# A minibinder on an AraC family transcriptional regulator

The surface covered by the binder belonged to an AraC family transcriptional regulator from Bacillota, possibly a single domain of it. It comprised helices bearing aromatic and acidic side chains, along with neighbouring strands and loops. All structures and binding effects here were computed rather than measured, and may be mistaken.

Target sequence: MLKAFPRLSFQIQIKGAEDMKCKIVEKEAFQIAGKAIQTTMDKAQNKVEIPAFWEEVNHNGFTGSLKPFAGPLGFLGVCMDFDERDGTFTYVIGIEKTAENLPESCIVKEVPASTWAVFDAVGPVNPTVQATWERIFSEWFPATGYEHADAPEFEAYRAGGNISADDYVTQIWIPIVKKR

Starting binder, 69 residues: LFSRKEFEENQKILRNLEKKERARRVKELVAAVEQSGRDDPEITDEEVEFQTSAFRNLEKLYNRRPLDV

Folding the sequences together gives this model.
Amino acid sequence: MLKAFPRLSFQIQIKGAEDMKCKIVEKEAFQIAGKAIQTTMDKAQNKVEIPAFWEEVNHNGFTGSLKPFAGPLGFLGVCMDFDERDGTFTYVIGIEKTAENLPESCIVKEVPASTWAVFDAVGPVNPTVQATWERIFSEWFPATGYEHADAPEFEAYRAGGNISADDYVTQIWIPIVKKR
Amino acid sequence: LFSRKEFEENQKILRNLEKKERARRVKELVAAVEQSGRDDPEITDEEVEFQTSAFRNLEKLYNRRPLDV
């Protein structure tokens, strides 16, 4: 359910809220397979660690080894296992697991059944994906009767394509629940 | 209420703060929005809730999301 706030739309950023197309998707629990790091919610550390992790797995052939097994979602960057007490979480680079014969170095993680809001971030990954996250949290959530569920969230990157292109599409998957 | 420009300026500040300072700043911003609703009878409770929710949501985002992929 969406609430309209005409005065706030003029004061906040109206085109962002009205341009935020999403699909609501129900998905059962599923597994992901990939490599993981532990990182911190401290922006300075994860801003360095996560890009370095992507470079490592792309450069050392890990993502290449997974590509034949990637499904329609492609490659996933998943934030999960949040620990608010010490400010840490697990970041997984991987794929949805639908096959048993994955590379030995893969770890497997569970993503619980969730209702998802799925957004297309259209444009170069930097800065479009972060800007889209910001609009979701500052405009979409306040305009809806939903709030962020306490569950994993992820970005889906299709194999191939130019992540710097103006027409590149990254999907952002956010677990939601109705606001009480 | 903060204007669009003021909101964007505060959003940039929140993006760049450490977790502890971000929490403190969000409390200040929320209090300012709430006070503006008390000071101006044309501002509705829903408008105050929208903007306070926006700042609280941005705090959650910046505490959890990496800036780059």
């Amino acid at each position: 359910m969406l609430k309209a706030f005409p005065r706030l739309s003029f004061q906040i950023q109206i085109k962002g809220a009205e341009d935020m197309k999403c699909k609501i998707v129900e998905k059962e629990a599923f597994q992901i397979a990939g490599k993981a790091i532990q990182t911190t919610m401290d922006k300075a550390q994860n801003k360095v660690e996560i890009p370095a992790f992507w470079e490592e797995v792309n450069h050392n052939g890990f993502t290449g080894s997974l590509k034949p097994f990637a499904g329609p979602l492609g490659f996933l960057g998943v934030c999960m296992d949040f620990d608010e007490r010490d400010g840490t979480f697990t970041y997984v680079i991987g794929i949805e697991k639908t096959a048993e014969n994955l590379p030995e170095s893969c770890i497997v993680k569970e993503v619980p059944a969730s209702t998802w809001a799925v957004f297309d971030a259209v444009g170069p990954v930097n800065p479009t994906v972060q800007a889209t996250w910001e609009r979701i949290f500052s405009e979409w959530f306040p305009a809806t009767g939903y709030e962020h569920a306490d569950a994993p969230e992820f970005e889906a990157y299709r194999a191939g394509g130019n992540i710097s292109a103006d027409d590149y599409v990254t999907q952002i998957w956010i677990p939601i629940v109705k606001k009480r | 209420l903060f204007s669009r420009k003021e909101f964007e300026e505060n959003q940039k500040i929140l993006r760049n703060l450490e977790k502890k300072e971000r929490a403190r700043r969000v409390k200040e911003l929320v209090a300012a929005v709430e006070q503006s609703g008390r000071d101006d009878p044309e501002i509705t409770d829903e408008e105050v809730e929208f903007q306070t929710s926006a700042f609280r949501n941005l705090e959650k985002l910046y505490n959890r999301r990496p800036l780059d992929v």

Each step made substitutions in the baseline, the best binder so far, and was compared with it.

## 1. Leu17 and Phe50

The binder received histidine in place of Leu17, a loop residue without a steady partner, and asparagine in place of Phe50, which lay on its third helix against target Phe5, Leu8, Pro142 and Ala143. The pair was predicted to be very harmful and was dropped. No reliable binding arrangement emerged. Losing the ring from a nonpolar patch was the likelier cause, though neither substitution was tested alone.

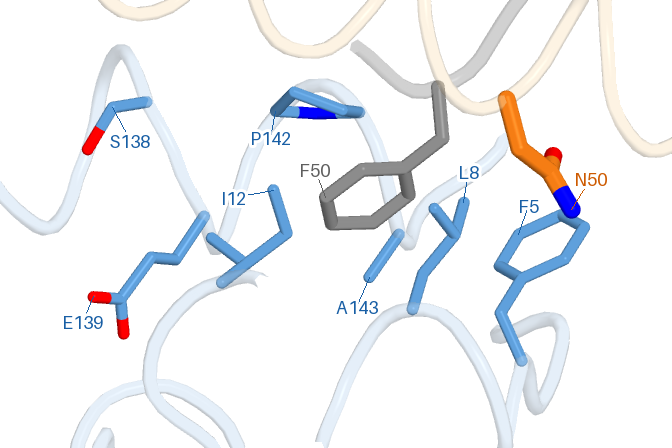
Asparagine in place of Phe50, overlaid on the baseline pose near target Phe5, Leu8, Pro142 and Ala143, with the old side chain gray, the new orange and target residues blue. Only one of the repeated predictions is pictured each time, with dashes for its possible hydrogen bonds; the text counts only contacts that most of the models share.

## 2. Phe50 and Arg64

Glutamate in place of Phe50 came with methionine in place of Arg64, which had touched target Met41 and Phe82 and formed a salt bridge with Glu153. The prediction was again very harmful, and the baseline stood. Glu50 only grazed Pro142, while Met64 retained just Met41. Both aromatic packing and a charge pair had gone, and either could have mattered.

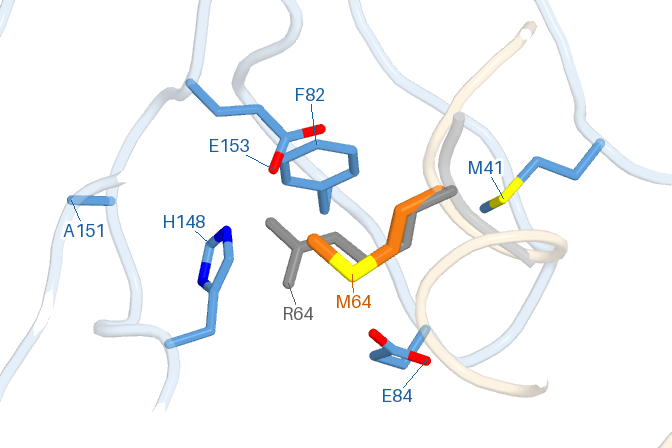
Methionine in place of Arg64, near target Met41, Phe82 and Glu153.

## 3. Leu61 and Arg64

Threonine in place of Arg64 was combined with isoleucine in place of Leu61, which had rested against target Trp133, Glu134 and Phe137. Predicted to be severely harmful, both were discarded. The complex could not be modelled with confidence. Both new residues branch at the beta carbon, which may have strained the third helix or spoiled its fit.

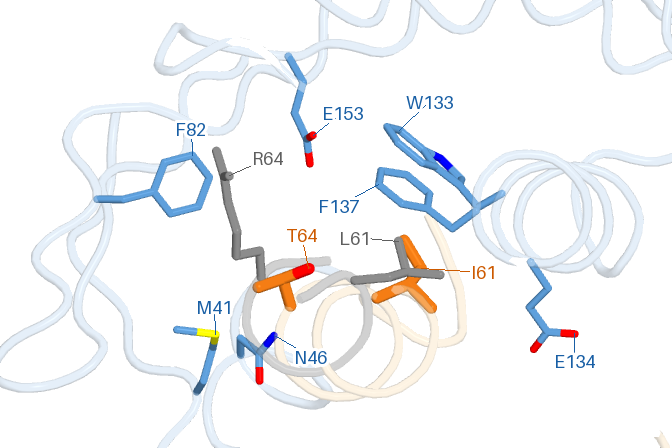
Threonine in place of Arg64 and isoleucine in place of Leu61, near target Phe82, Trp133, Phe137 and Glu153.

## 4. Asp68

The binder's tail took phenylalanine in place of Asp68, which had brushed target Lys47 and Pro51. This was predicted to be helpful, and the variant became the baseline. Phe68 only skimmed target Asn126; elsewhere, binder Arg4 gained a backbone hydrogen bond to target Ser9, and binder Asp40 met target Lys3. These modest contacts did not clearly explain the gain.

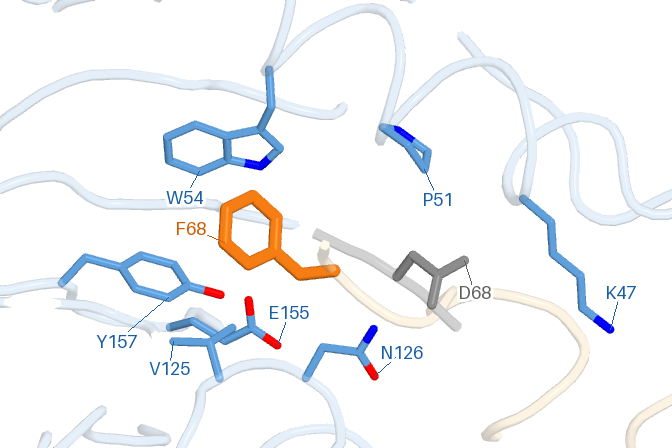
Phenylalanine in place of Asp68, near target Lys47, Pro51 and Asn126.

## 5. Leu67

Isoleucine was tried in place of Leu67, a tail residue lying against target Gln130. It was predicted to be harmless but no improvement, and was not kept. Ile67 still met Gln130, suggesting that either isomer suited this site. The newly gained contacts of binder Arg4 and Asp40 disappeared, as did the Arg64 salt bridge, without evident cost.

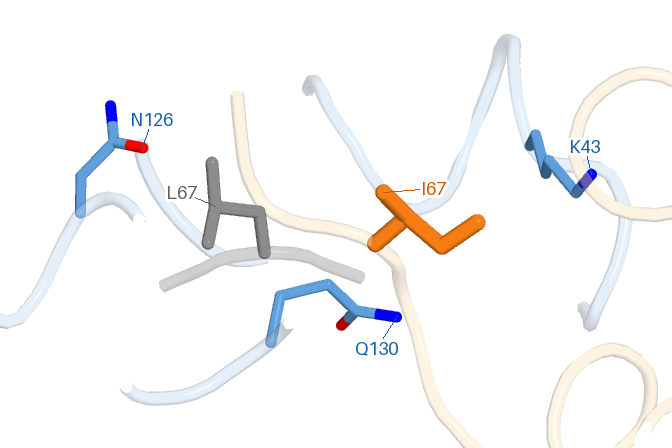
Isoleucine in place of Leu67, near target Lys43, Asn126 and Gln130.

## 6. Arg4 and Asn63

This step put leucine in place of Arg4, the first-helix residue with a backbone hydrogen bond to target Ser9, and tryptophan in place of Asn63, which touched target Met41. The combination was predicted to be harmful and was set aside. Leu4 met target Phe10 and Lys15, Trp63 spread over Met41, Asp42 and Gly87, and the binder shifted. The new nonpolar contacts may have come at the expense of the overall fit.

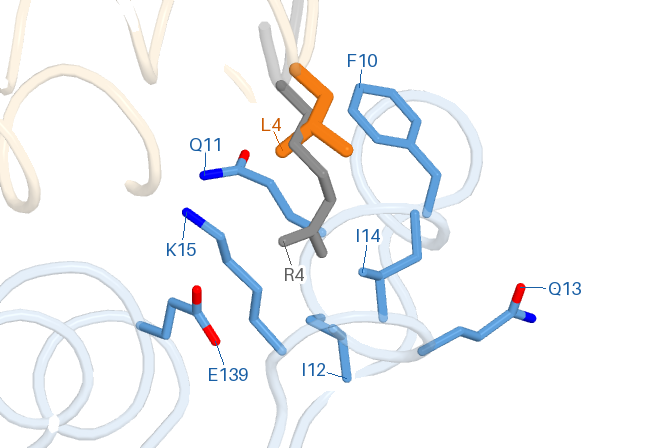
Leucine in place of Arg4, near target Phe10, Lys15 and Glu139.

## 7. Asp40 and Asn57

Asparagine in place of Asp40, a loop residue touching target Lys3, accompanied glutamine in place of Asn57, which lay against target Phe137 and hydrogen-bonded to its backbone. The predicted effect was harmless, without gain, so the baseline remained. Asn40 had no steady partner. Gln57 lost the hydrogen bond but reached Phe141 and Pro142 as well as Phe137, perhaps compensating through broader packing.

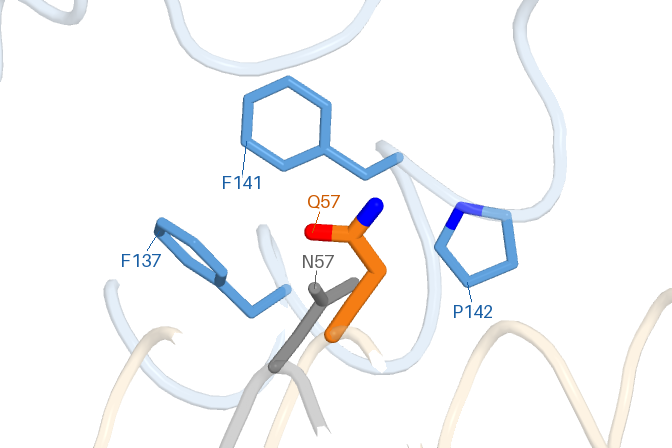
Glutamine in place of Asn57, beside target Phe137, Phe141 and Pro142.

## 8. Glu47

The third helix received tyrosine in place of Glu47, which had formed a salt bridge with target Arg7 and touched Phe10. Prediction rated it harmless and no better, and it was not adopted. Tyr47 lay against Arg7, Phe10 and Gln11, hydrogen-bonding to Gln11 and the Arg7 backbone. These contacts plausibly offset the lost charge pair.

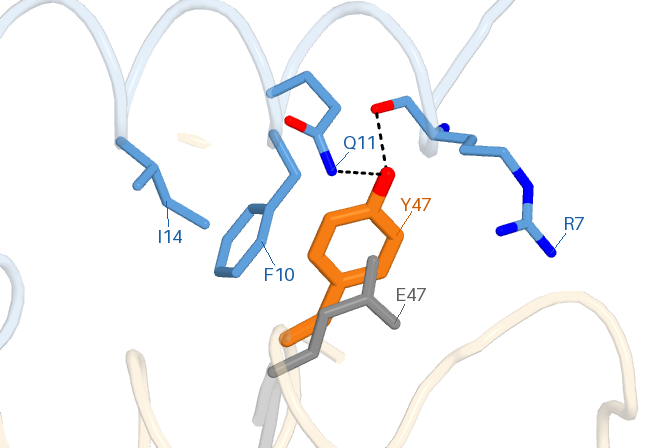
Tyrosine in place of Glu47, near target Arg7, Phe10 and Gln11.

## 9. Glu18 and Ala54

Lysine in place of Glu18, a loop residue just reaching target Lys43, was paired with valine in place of Ala54, which sat against target Ser138. Together they were predicted to be very harmful and were rejected. No dependable pose was found. Valine may have crowded a tight contact between helices, although repulsion between the lysines could have contributed.

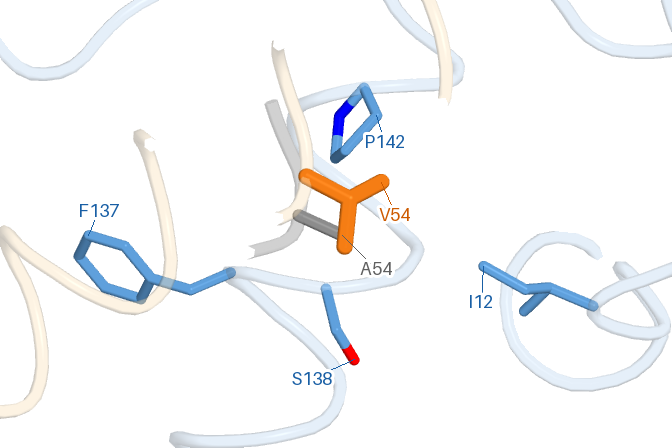
Valine in place of Ala54, near target Ile12, Phe137, Ser138 and Pro142.

## 10. Asn63

Aspartate was introduced in place of Asn63, the neighbour of target Met41. It was predicted to be harmless, with no benefit, and was left behind. Asp63 made only slight contact with Met41, and binder Arg64 lost its links to target His148 and Glu153. Those interactions therefore appeared dispensable.

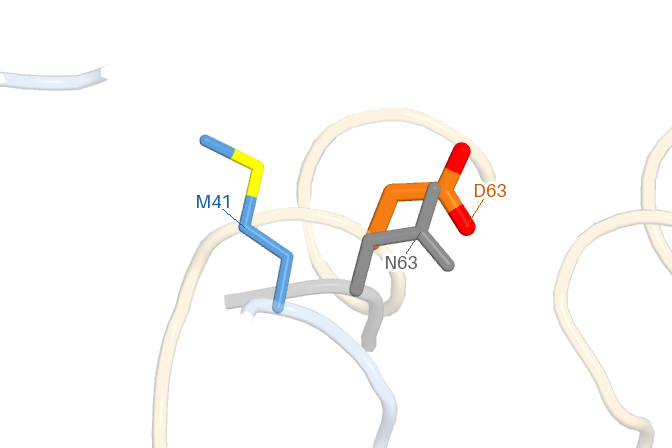
Aspartate in place of Asn63, beside target Met41.

## 11. Glu46 and Glu47

Arginine in place of Glu46, which had grazed target Phe10, joined tyrosine in place of Glu47, the partner of target Arg7 and Phe10. This pair was predicted to be helpful and entered the baseline. Tyr47 lay against Phe10, while Arg46 reached Ile14 and hydrogen-bonded to the backbone of Pro142 and Ala143. Exposed carbonyls at a helix end suit arginine's positive, hydrogen-donating tip. Since tyrosine alone had been neutral, Arg46 probably supplied the gain, by itself or in concert with Tyr47.

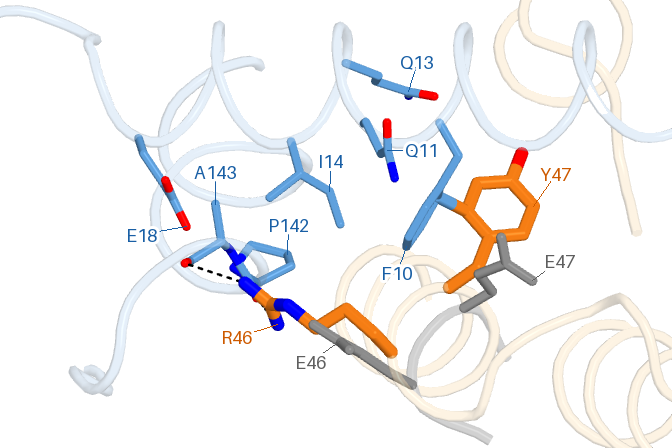
Arginine in place of Glu46 and tyrosine in place of Glu47, near target Phe10, Ile14, Pro142 and Ala143.

## 12. Lys5 and Glu9

The first helix took glutamate in place of Lys5 and arginine in place of Glu9; neither original residue had a steady target contact. The charge reversals were predicted to be harmless, gained nothing and were not retained. The new residues also stayed clear of the target, which probably explained the tolerance.

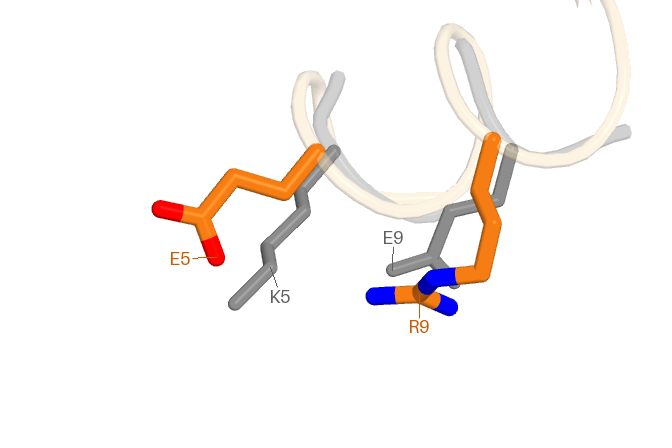
Glutamate in place of Lys5 and arginine in place of Glu9, with no target residue near enough to draw.

## 13. Arg15 and Leu58

Tyrosine in place of Arg15, which formed a salt bridge with target Glu134, came with glutamate in place of Leu58, which rested on target Ser138. The predicted result was strongly harmful, and the baseline held. The binder's placement became uncertain. Removing a positive partner while adding negative charge probably suited this acidic helix poorly, but the two effects were not separated.

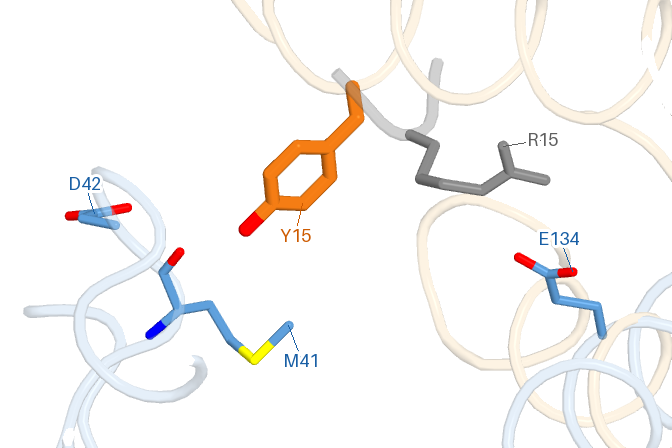
Tyrosine in place of Arg15, overlaid on the baseline pose near target Met41, Asp42 and Glu134.

## 14. Arg65

The tail received glutamate in place of Arg65, which lay against target Trp133 and formed salt bridges with Glu153 and Glu155. This reversal was predicted to be harmful and was abandoned. Glu65 still touched Trp133 but sat close to both glutamates, so attraction had probably become repulsion.

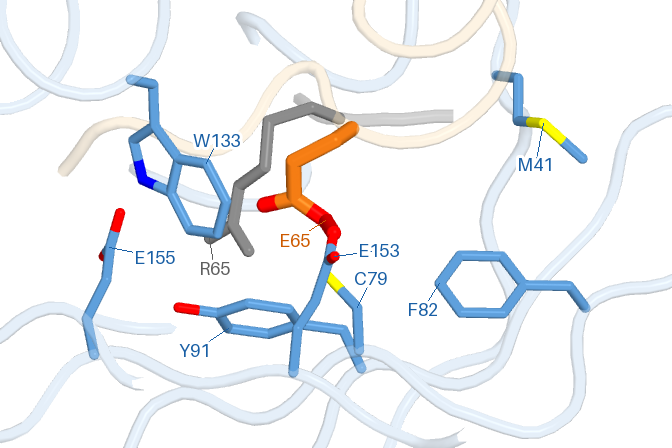
Glutamate in place of Arg65, near target Trp133, Glu153 and Glu155.

## 15. Ala54

Isoleucine was tried in place of Ala54, the small residue against target Ser138. It was predicted to be very harmful and was not kept. No credible pose resulted. This lone substitution, consistent with the valine variant in step 9, suggested there was no room for a larger, branched side chain.

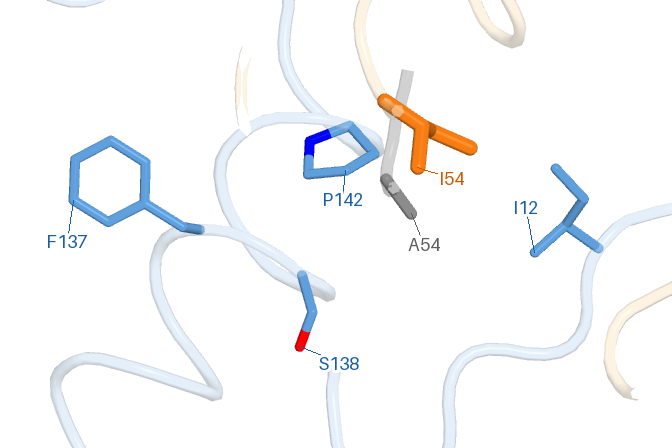
Isoleucine in place of Ala54, near target Ile12, Phe137, Ser138 and Pro142.

## What the predictions favored

The best design came from step 11 and carried Arg46, Tyr47 and Phe68. It was predicted to be far better than the start, with a confidently modelled interface.

Final binder: LFSRKEFEENQKILRNLEKKERARRVKELVAAVEQSGRDDPEITDRYVEFQTSAFRNLEKLYNRRPLFV

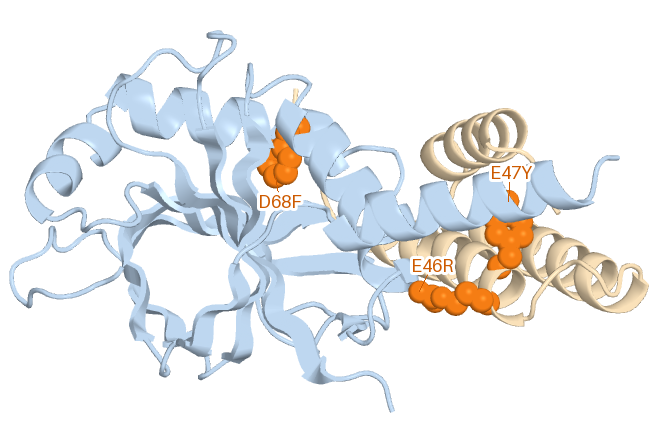
The final complex, with the target pale blue, the binder pale orange and side chains differing from the start as orange spheres.

The predictions favored a binder helix fitted closely along the target helix running from Trp133 to Ala143. On the binder, that meant a small residue at 54, an aromatic ring at 50 against target Ile14, Pro142 and Ala143, and leucines at 58 and 61, although the evidence for 50, 58 and 61 came from paired substitutions.

Arginines were favored around this core: at 65 for target Glu153 and Glu155, probably at 46, alongside Tyr47, for the helix-end carbonyls, and more tentatively at 15 for Glu134. Phenylalanine was preferred to aspartate at 68 for unclear reasons, while positions 5, 9, 40, 57, 63 and 67 tolerated modest or outward-facing changes. The things to avoid were branched bulk at 54, negative charge at 65 and, probably, polar replacements for Phe50 or Leu58.